# Single swaps in a nanobody designed against a Thermoprotei PIN domain-containing protein

The target was a PIN domain-containing protein from Thermoprotei, and the sequence used may represent only one of its domains. The binding site comprised a face of β-strands, the neighbouring loops and the C-terminal end of the chain. The binder was a 115-residue nanobody (VHH).

Target sequence: MKKISLKIDLGKYMSVKLQLDEAKKLLEEIVKELNIKSKDINESFRILNNFDEFYSYQQKKFKDYLTPDKDVSDMIKGAVVVDNLKLLKEDKKKYVVITFDRRLKEDIIIKSLKLIGYEPVIEGS

Starting nanobody: QLQLVESGGGLVQAGGSMRLSCAASRNFNDYIVGWHRQAPGKQRELVANIGFWTTDYADSVKGRFTISRDNTKNTVYLQMNSLKVEDTAVYYCAARRPRDGKEYWGQGTQVTVSS

In silico complex, binder last:
């Protein structure tokens, strides 16, 4: 099982860096585990499925990250999964940093990472 | 309130090296920290950024400048190698977290590259 850094910032937001295909698999696994539908998830898949277009936009506009649209009803009922996405290109490979909603439980993130083949190592700031 | 203090600027010959420091008054490890520069008569431009996961560089400094972070000292560095006269500018440190909408700036440090 491959080790992966799962970072937590001072605001208690957790984030992880994955190759593009693995990021999609992680989100699919989280959705399956939570059995939810939310706008932020659909918008996250739209961004990831159109990586090159959104990467160009991110770079041209000097965005720190991309924020998937969120529905107010999902926010009220605690169904939001993704806070933001940062798209990266490194050594001709595509990566994504996923920052999760602060209310998403840590054990769901850890379980889902394990199910896609990673052993998370929690790193604080 | 986050306070930033730049240091390390001065006079250097072309081809030389210099390291700038940006010390923060408290832990800013989850801030995006950038070095910016402003040459006389020019607009301020981003030189390098360091975030929680990534670094970015302006094309004009790629391969010559390196941004780094020492979390134990609440300090961000800009290592500048192979300096050119065109690198002459006041260098500013800035830190932000996009969620809170606030951006903090240091006072700037002068870098002068002589031929």
């Amino acid at each position: 099982m491959k080790k992966i850094s799962l970072k937590i910032d001072l605001g208690k937001y957790m984030s992880v860096k994955l190759q593009l295909d693995e990021a999609k698999k992680l989100l699919e696994e989280i959705v399956k585990e939570l059995n939810i539908k939310s706008k932020d998830i659909n918008e996250s898949f739209r961004i990831l499925n159109n990586f090159d277009e959104f990467y160009s936009y991110q770079q041209k506009k000097f965005k720190d990250y991309l924020t998937p649209d969120k529905d107010v009803s999902d926010m009220i009922k605690g169904a939001v999964v993704v806070d933001n996405l940062k798209l990266l290109k490194e050594d001709k490979k595509k990566y994504v940093v996923i920052t999760f909603d602060r209310r998403l439980k840590e054990d769901i993130i850890i379980k889902s990472l394990k199910l896609i083949g990673y052993e998370p190592v929690i790193e604080g700031s | 309130q986050l306070q930033l203090v730049e240091s390390g600027g001065g006079l250097v010959q072309a081809g030389g090296s210099m390291r700038l420091s940006c010390a923060a008054s408290r832990n800013f490890n989850d801030y995006i920290v950038g070095w910016h520069r402003q040459a006389p008569g020019k607009q301020r431009e981003l030189v390098a950024n360091i975030g929680f996961w990534t670094t970015d560089y302006a094309d004009s400094v790629k391969g010559r400048f390196t941004i780094s972070r020492d979390n134990t000292k609440n300090t961000v560095y800009l290592q500048m190698n192979s300096l050119k006269v065109e690198d002459t500018a006041v260098y500013y440190c800035a830190a932000r977290r996009p969620r809170d909408g606030k951006e903090y700036w240091g006072q700037g440090t002068q870098v002068t590259v002589s031929s």

All structures and binding changes described here were computed rather than measured. Residues were numbered sequentially along each chain, without an antibody numbering scheme. Each candidate carried one swap and was compared with the baseline, meaning the best design up to that point.

## The strand face and its bordering loops

Predicted binding dropped sharply with W53F in CDR2. The nanobody's Trp53 had lain across target Ser5, Lys7, Ser15, Val16, Lys17 and Val97, with a hydrogen bond to Ser15, whereas the candidate could not be placed with confidence. Phenylalanine has a smaller ring and no hydrogen-bond donor, and either difference may have mattered.

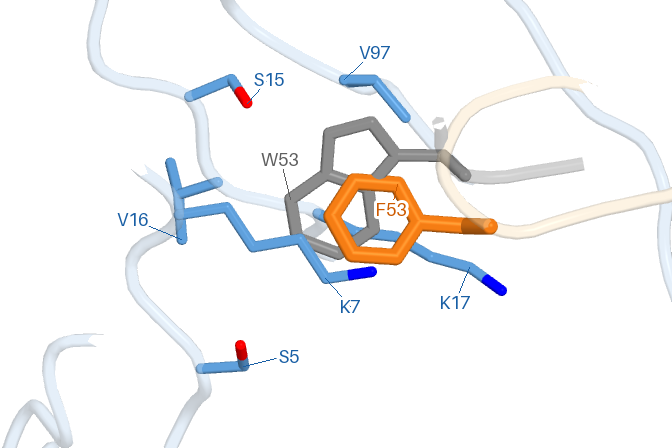
W53F laid onto the earlier pose near target Ser15, Lys17 and Val97, with the old side chain gray, the new one orange and target residues blue, as in all close-ups. Here and below, any dashes link polar atoms that lie close in one sampled model; the discussion ignores those that don't recur across predictions.

With N29D in CDR1, binding was expected to decrease greatly relative to the baseline. Binder Asn29 had rested against Ser125, the last residue of the target, and no reliable pose emerged for aspartate. The two side chains are nearly the same shape, which suggested that a negative charge or the loss of the amide donor was poorly tolerated.

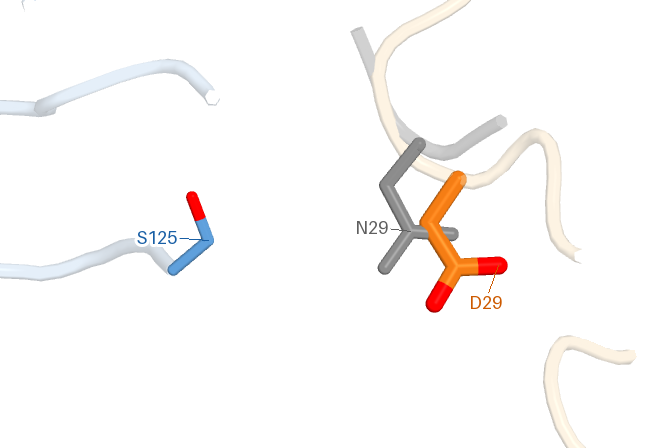
N29D beside target Ser125.

D30S, also in CDR1, was predicted to be unfavorable for binding. Binder Asp30 had touched target Leu10 while lying close to the like-charged Asp9. Serine removed that potential repulsion, yet its complex was uncertain, and the contacts did not explain the decline.

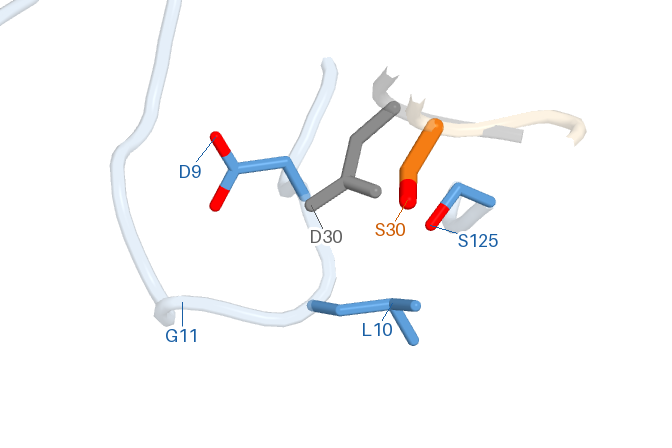
D30S with target Asp9, Leu10, Gly11 and Ser125.

Applied to the baseline, D30N disfavored modelled binding. Asparagine preserved the shape that had fitted against target Leu10, but gave no dependable pose. The carboxylate itself therefore seemed useful, despite the nearby target Asp9.

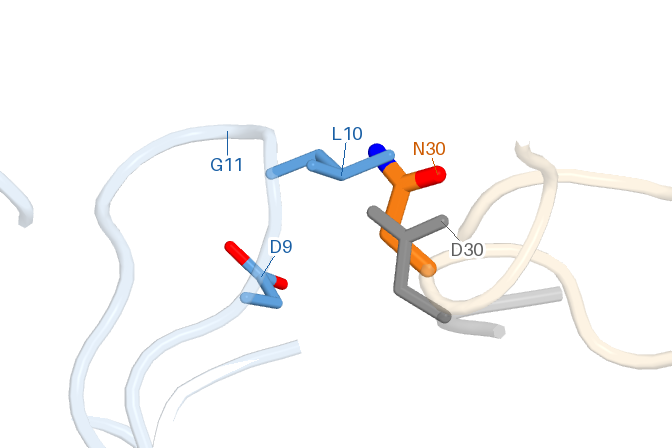
D30N with target Asp9, Leu10 and Gly11.

Against the baseline, the CDR3 candidate R99S was computed to bind far more weakly. Binder Arg99 had formed salt bridges with target Asp9 and Asp83 and leaned on Tyr13. The candidate's placement was unresolved, plausibly because a short, neutral serine could supply neither the reach nor the charge.

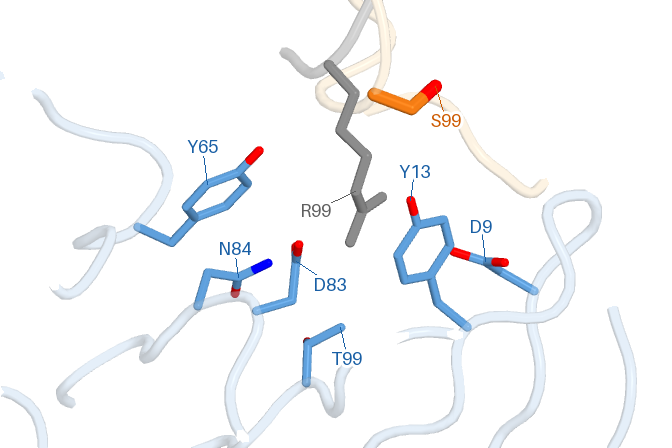
R99S laid onto the earlier pose, with target Asp9, Tyr13 and Asp83.

## The target's C-terminal end and adjacent strands

In the prediction, the N29R candidate looked like a better binder than the baseline. Where asparagine had met only target Ser125, Arg29 touched Leu10, Gly124 and Ser125 and hydrogen-bonded to the backbone of Ile8. No salt bridge appeared, so length and hydrogen-bond donation were the likelier sources of the gain. N29R was carried forward into the baseline.

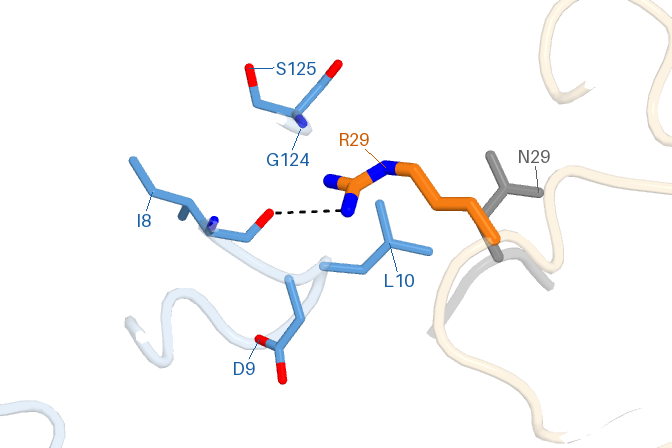
N29R with target Ile8, Leu10, Gly124 and Ser125.

Given W53D in CDR2, computed binding fell steeply. Tryptophan had covered the strands around target Ser15 and Val97, and the aspartate candidate had no trustworthy pose. A small, charged group was probably unable to replace that broad packing surface.

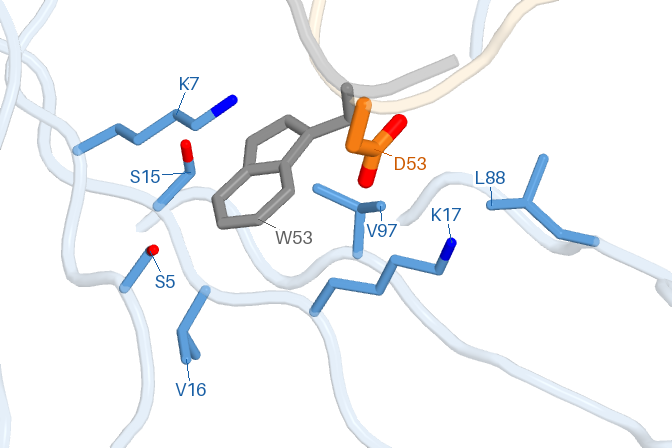
W53D laid onto the earlier pose, with target Lys7, Ser15, Lys17 and Val97.

Once D30M was introduced in CDR1, binding was expected to fall well below that of the baseline. In this baseline, binder Asp30 contacted target Asp9 and Leu10 and hydrogen-bonded to the Leu10 backbone. Methionine left the complex poorly defined. Together with the serine and asparagine results, this pointed to a need for a compact, strong hydrogen-bond acceptor.

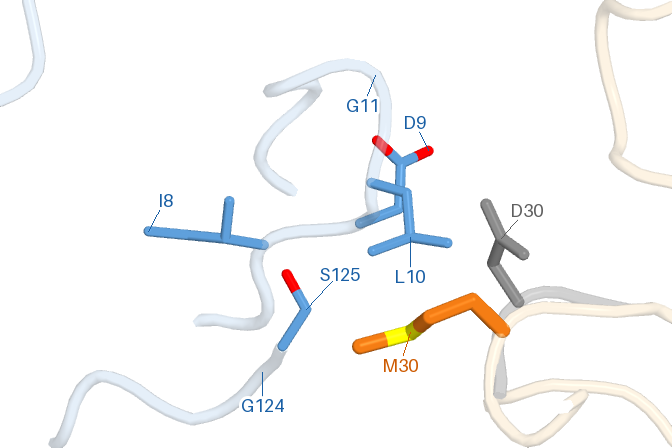
D30M with target Ile8, Asp9, Leu10 and Gly11.

F52D in CDR2 was roughly neutral for predicted binding. Binder Phe52 had lain along target Lys7, Ile8 and Asp9, with its backbone hydrogen-bonded to Lys7. Asp52 kept the backbone bond and gained a hydrogen bond to target Ser125, but the ring's packing was lost, as was the contact between binder Trp53 and target Ser5. The changes may have cancelled, or the backbone bond may have been what mattered most. Phe52 was retained.

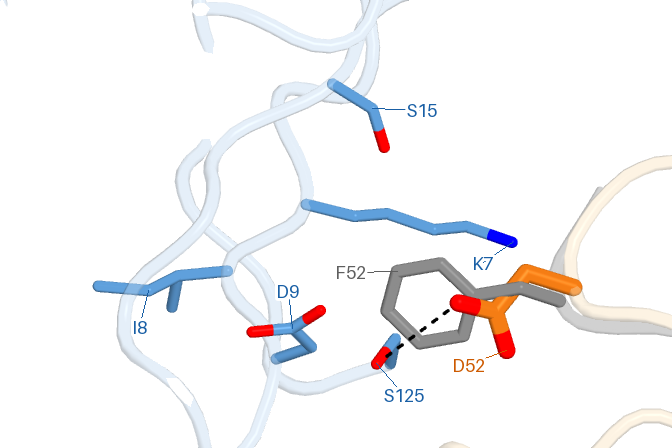
F52D with target Lys7, Ile8, Asp9 and Ser125.

Applied to the baseline, T54S left modelled binding about level. Both threonine and serine at this CDR2 position touched target Leu88, so the threonine methyl group appeared dispensable. Elsewhere, binder Pro98 lost its contact with target Asp64 at no evident cost. The swap was not kept.

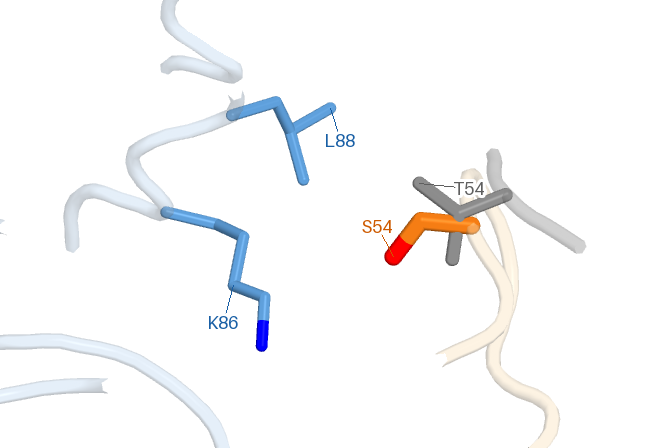
T54S with target Lys86 and Leu88.

## CDR3 and the target's acidic residues

Compared with the baseline, the R96P candidate was predicted to bind much more weakly. Binder Arg96 had formed a salt bridge with target Asp64, and no credible arrangement was found with proline. Besides removing the charge, proline restricts the backbone and might have distorted the base of CDR3.

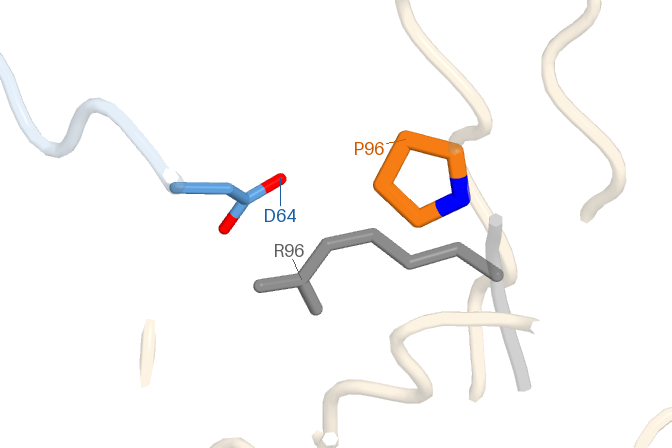
R96P beside target Asp64.

As modelled, the R99T candidate looked like a far worse binder than the baseline. Binder Arg99 now paired with target Asp83 and lay against Tyr13, while the threonine candidate could not be positioned reliably. Like serine, threonine presumably lacked the length and positive charge to engage Asp83.

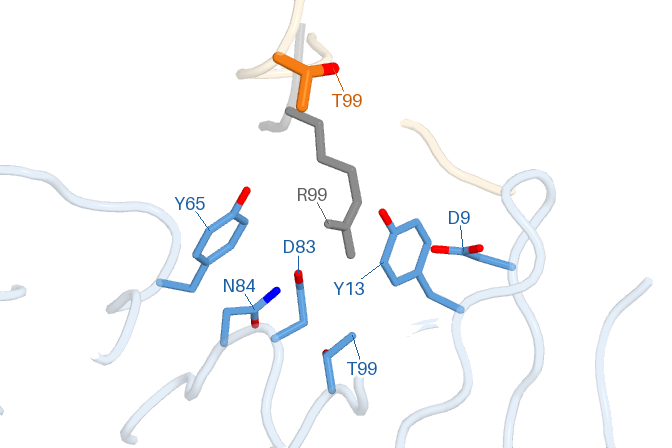
R99T laid onto the earlier pose, with target Asp9, Tyr13 and Asp83.

Predicted binding dropped with R96H. The baseline's salt bridge from Arg96 to target Asp64 gave way to an uncertain pose. Histidine is shorter than arginine and mostly uncharged at neutral pH, but lacks proline's backbone constraint. The two swaps together implied that the ion pair contributed, with proline perhaps carrying an extra penalty.

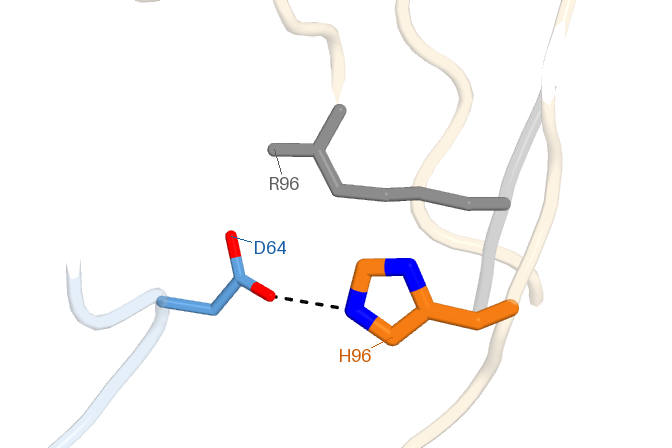
R96H beside target Asp64.

## CDR1 and the loop around target Leu10

With R29Y in place, binding was expected to increase relative to the baseline. Tyr29 preserved arginine's hydrogen bond to the backbone of target Ile8 and its contacts with Leu10, Gly124 and Ser125. It added a hydrogen bond to the Ser125 backbone and packing against Asp9. Positive charge thus seemed unnecessary, and a rigid ring tipped with a hydroxyl probably filled the space better. This candidate became the baseline.

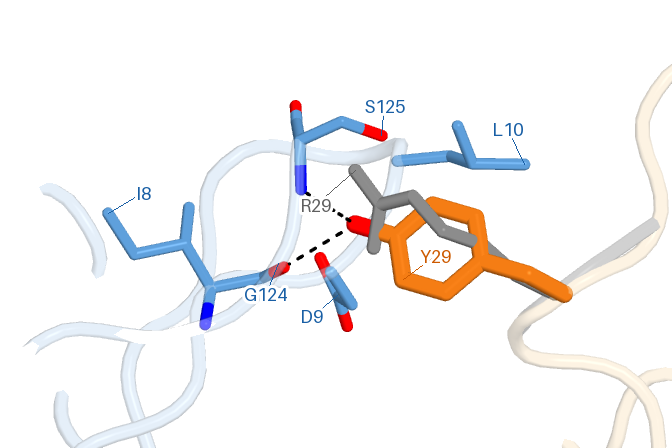
R29Y with target Ile8, Asp9, Leu10, Gly124 and Ser125.

Y29V was computed to be strongly unfavorable for binding. Tyrosine had linked the backbones of target Ile8 and Ser125, whereas valine yielded no well-defined complex. Short, branched and nonpolar, its side chain could form neither hydrogen bond and probably could not span the gap.

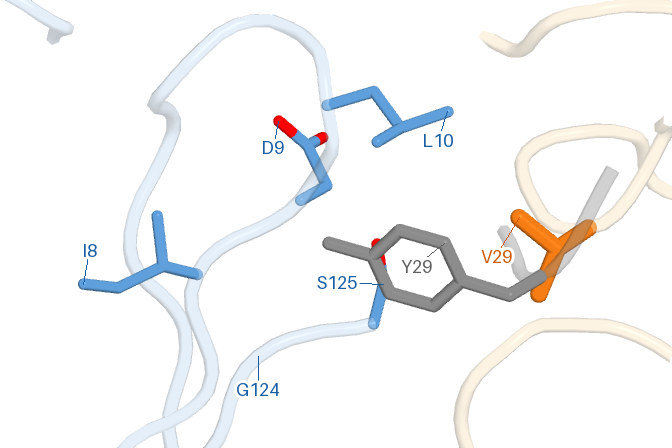
Y29V with target Ile8, Asp9, Leu10, Gly124 and Ser125.

## The surfaces facing CDR2 and CDR3

Applied to the baseline, W53L heavily disfavored predicted binding. Binder Trp53 had still made its broad strand contacts and its hydrogen bond to target Ser15, and the leucine candidate's pose was doubtful. Taken with phenylalanine and aspartate, leucine suggested that the site required the large indole ring, and that hydrophobicity alone was insufficient.

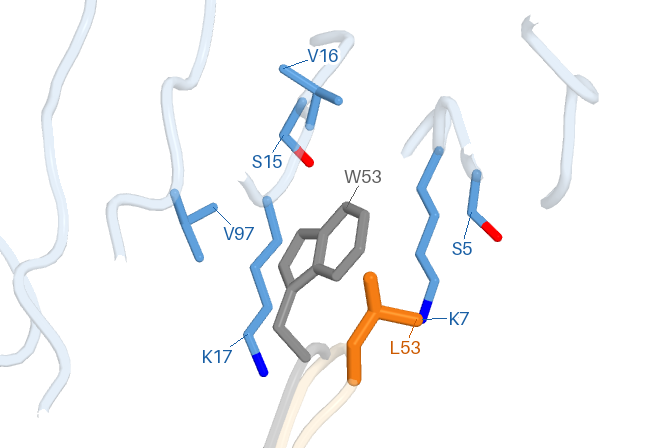
W53L laid onto the earlier pose, with target Lys7, Ser15, Lys17 and Val97.

Set against the baseline, the R99N candidate was modelled to bind far more weakly. In place of arginine's contacts with target Tyr13 and Asp83, Asn99 packed against Asp64 and Tyr65 and made backbone-mediated hydrogen bonds with both. In CDR1, Tyr29 gained hydrogen bonds to the backbones of target Asp9 and Leu10 but lost contact with Gly124, and binder Asn27 no longer touched Leu10. The new hydrogen bonds apparently did not compensate for the missing salt bridge and packing.

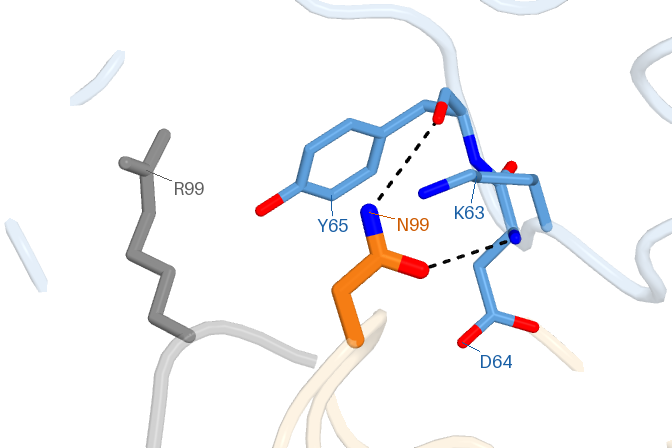
R99N with the old binder laid onto the new pose, near target Lys63, Asp64 and Tyr65.

The T54D candidate was predicted to be a better binder than the baseline. Asp54 in CDR2 kept the contact with target Leu88 and added a salt bridge to Lys86, although binder Tyr29 lost its hydrogen bond to the Ile8 backbone. Since uncharged serine had made little difference here, the new ion pair was the likely cause. The swap was kept.

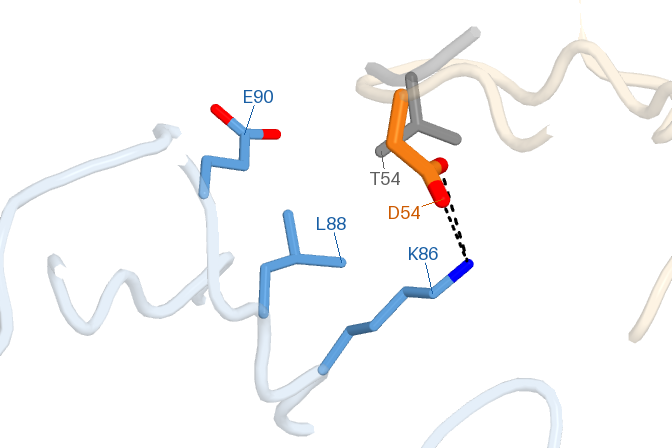
T54D with target Lys86, Leu88 and Glu90.

## The interface as a whole

The best design overall differed from the start by N29Y, reached by way of arginine, and T54D. It was predicted to bind far better than the starting nanobody, and its interface was modelled with confidence.

Final nanobody: QLQLVESGGGLVQAGGSMRLSCAASRNFYDYIVGWHRQAPGKQRELVANIGFWDTDYADSVKGRFTISRDNTKNTVYLQMNSLKVEDTAVYYCAARRPRDGKEYWGQGTQVTVSS

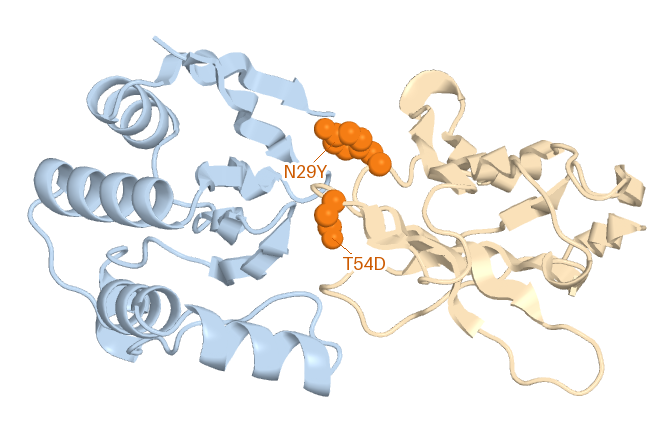
The whole final complex, with the target pale blue, the binder pale orange and the side chains changed by N29Y and T54D as orange spheres.

The predictions favored a binder that laid Trp53 across the target's strands and met the surrounding charges with opposite ones: Arg96 for target Asp64, Arg99 for Asp83 and Asp54 for Lys86. At binder position 29 they favored a long side chain able to donate a hydrogen bond, with tyrosine ahead of arginine. Tyr29 contacted only target Gly124 in the final model, however, so its exact interactions remained uncertain. Aspartate was preferred at position 30, where it bonded to the target's Leu10 backbone despite a nearby like charge. Position 52 was more permissive, accepting aspartate with its backbone bond to target Lys7 intact.

The predictions disfavored smaller replacements for Trp53, the loss of either CDR3 arginine at 96 or 99, aspartate or valine at position 29, and neutral substitutes for Asp30. Removing an apparent repulsion or adding hydrogen bonds did not by itself ensure better predicted binding.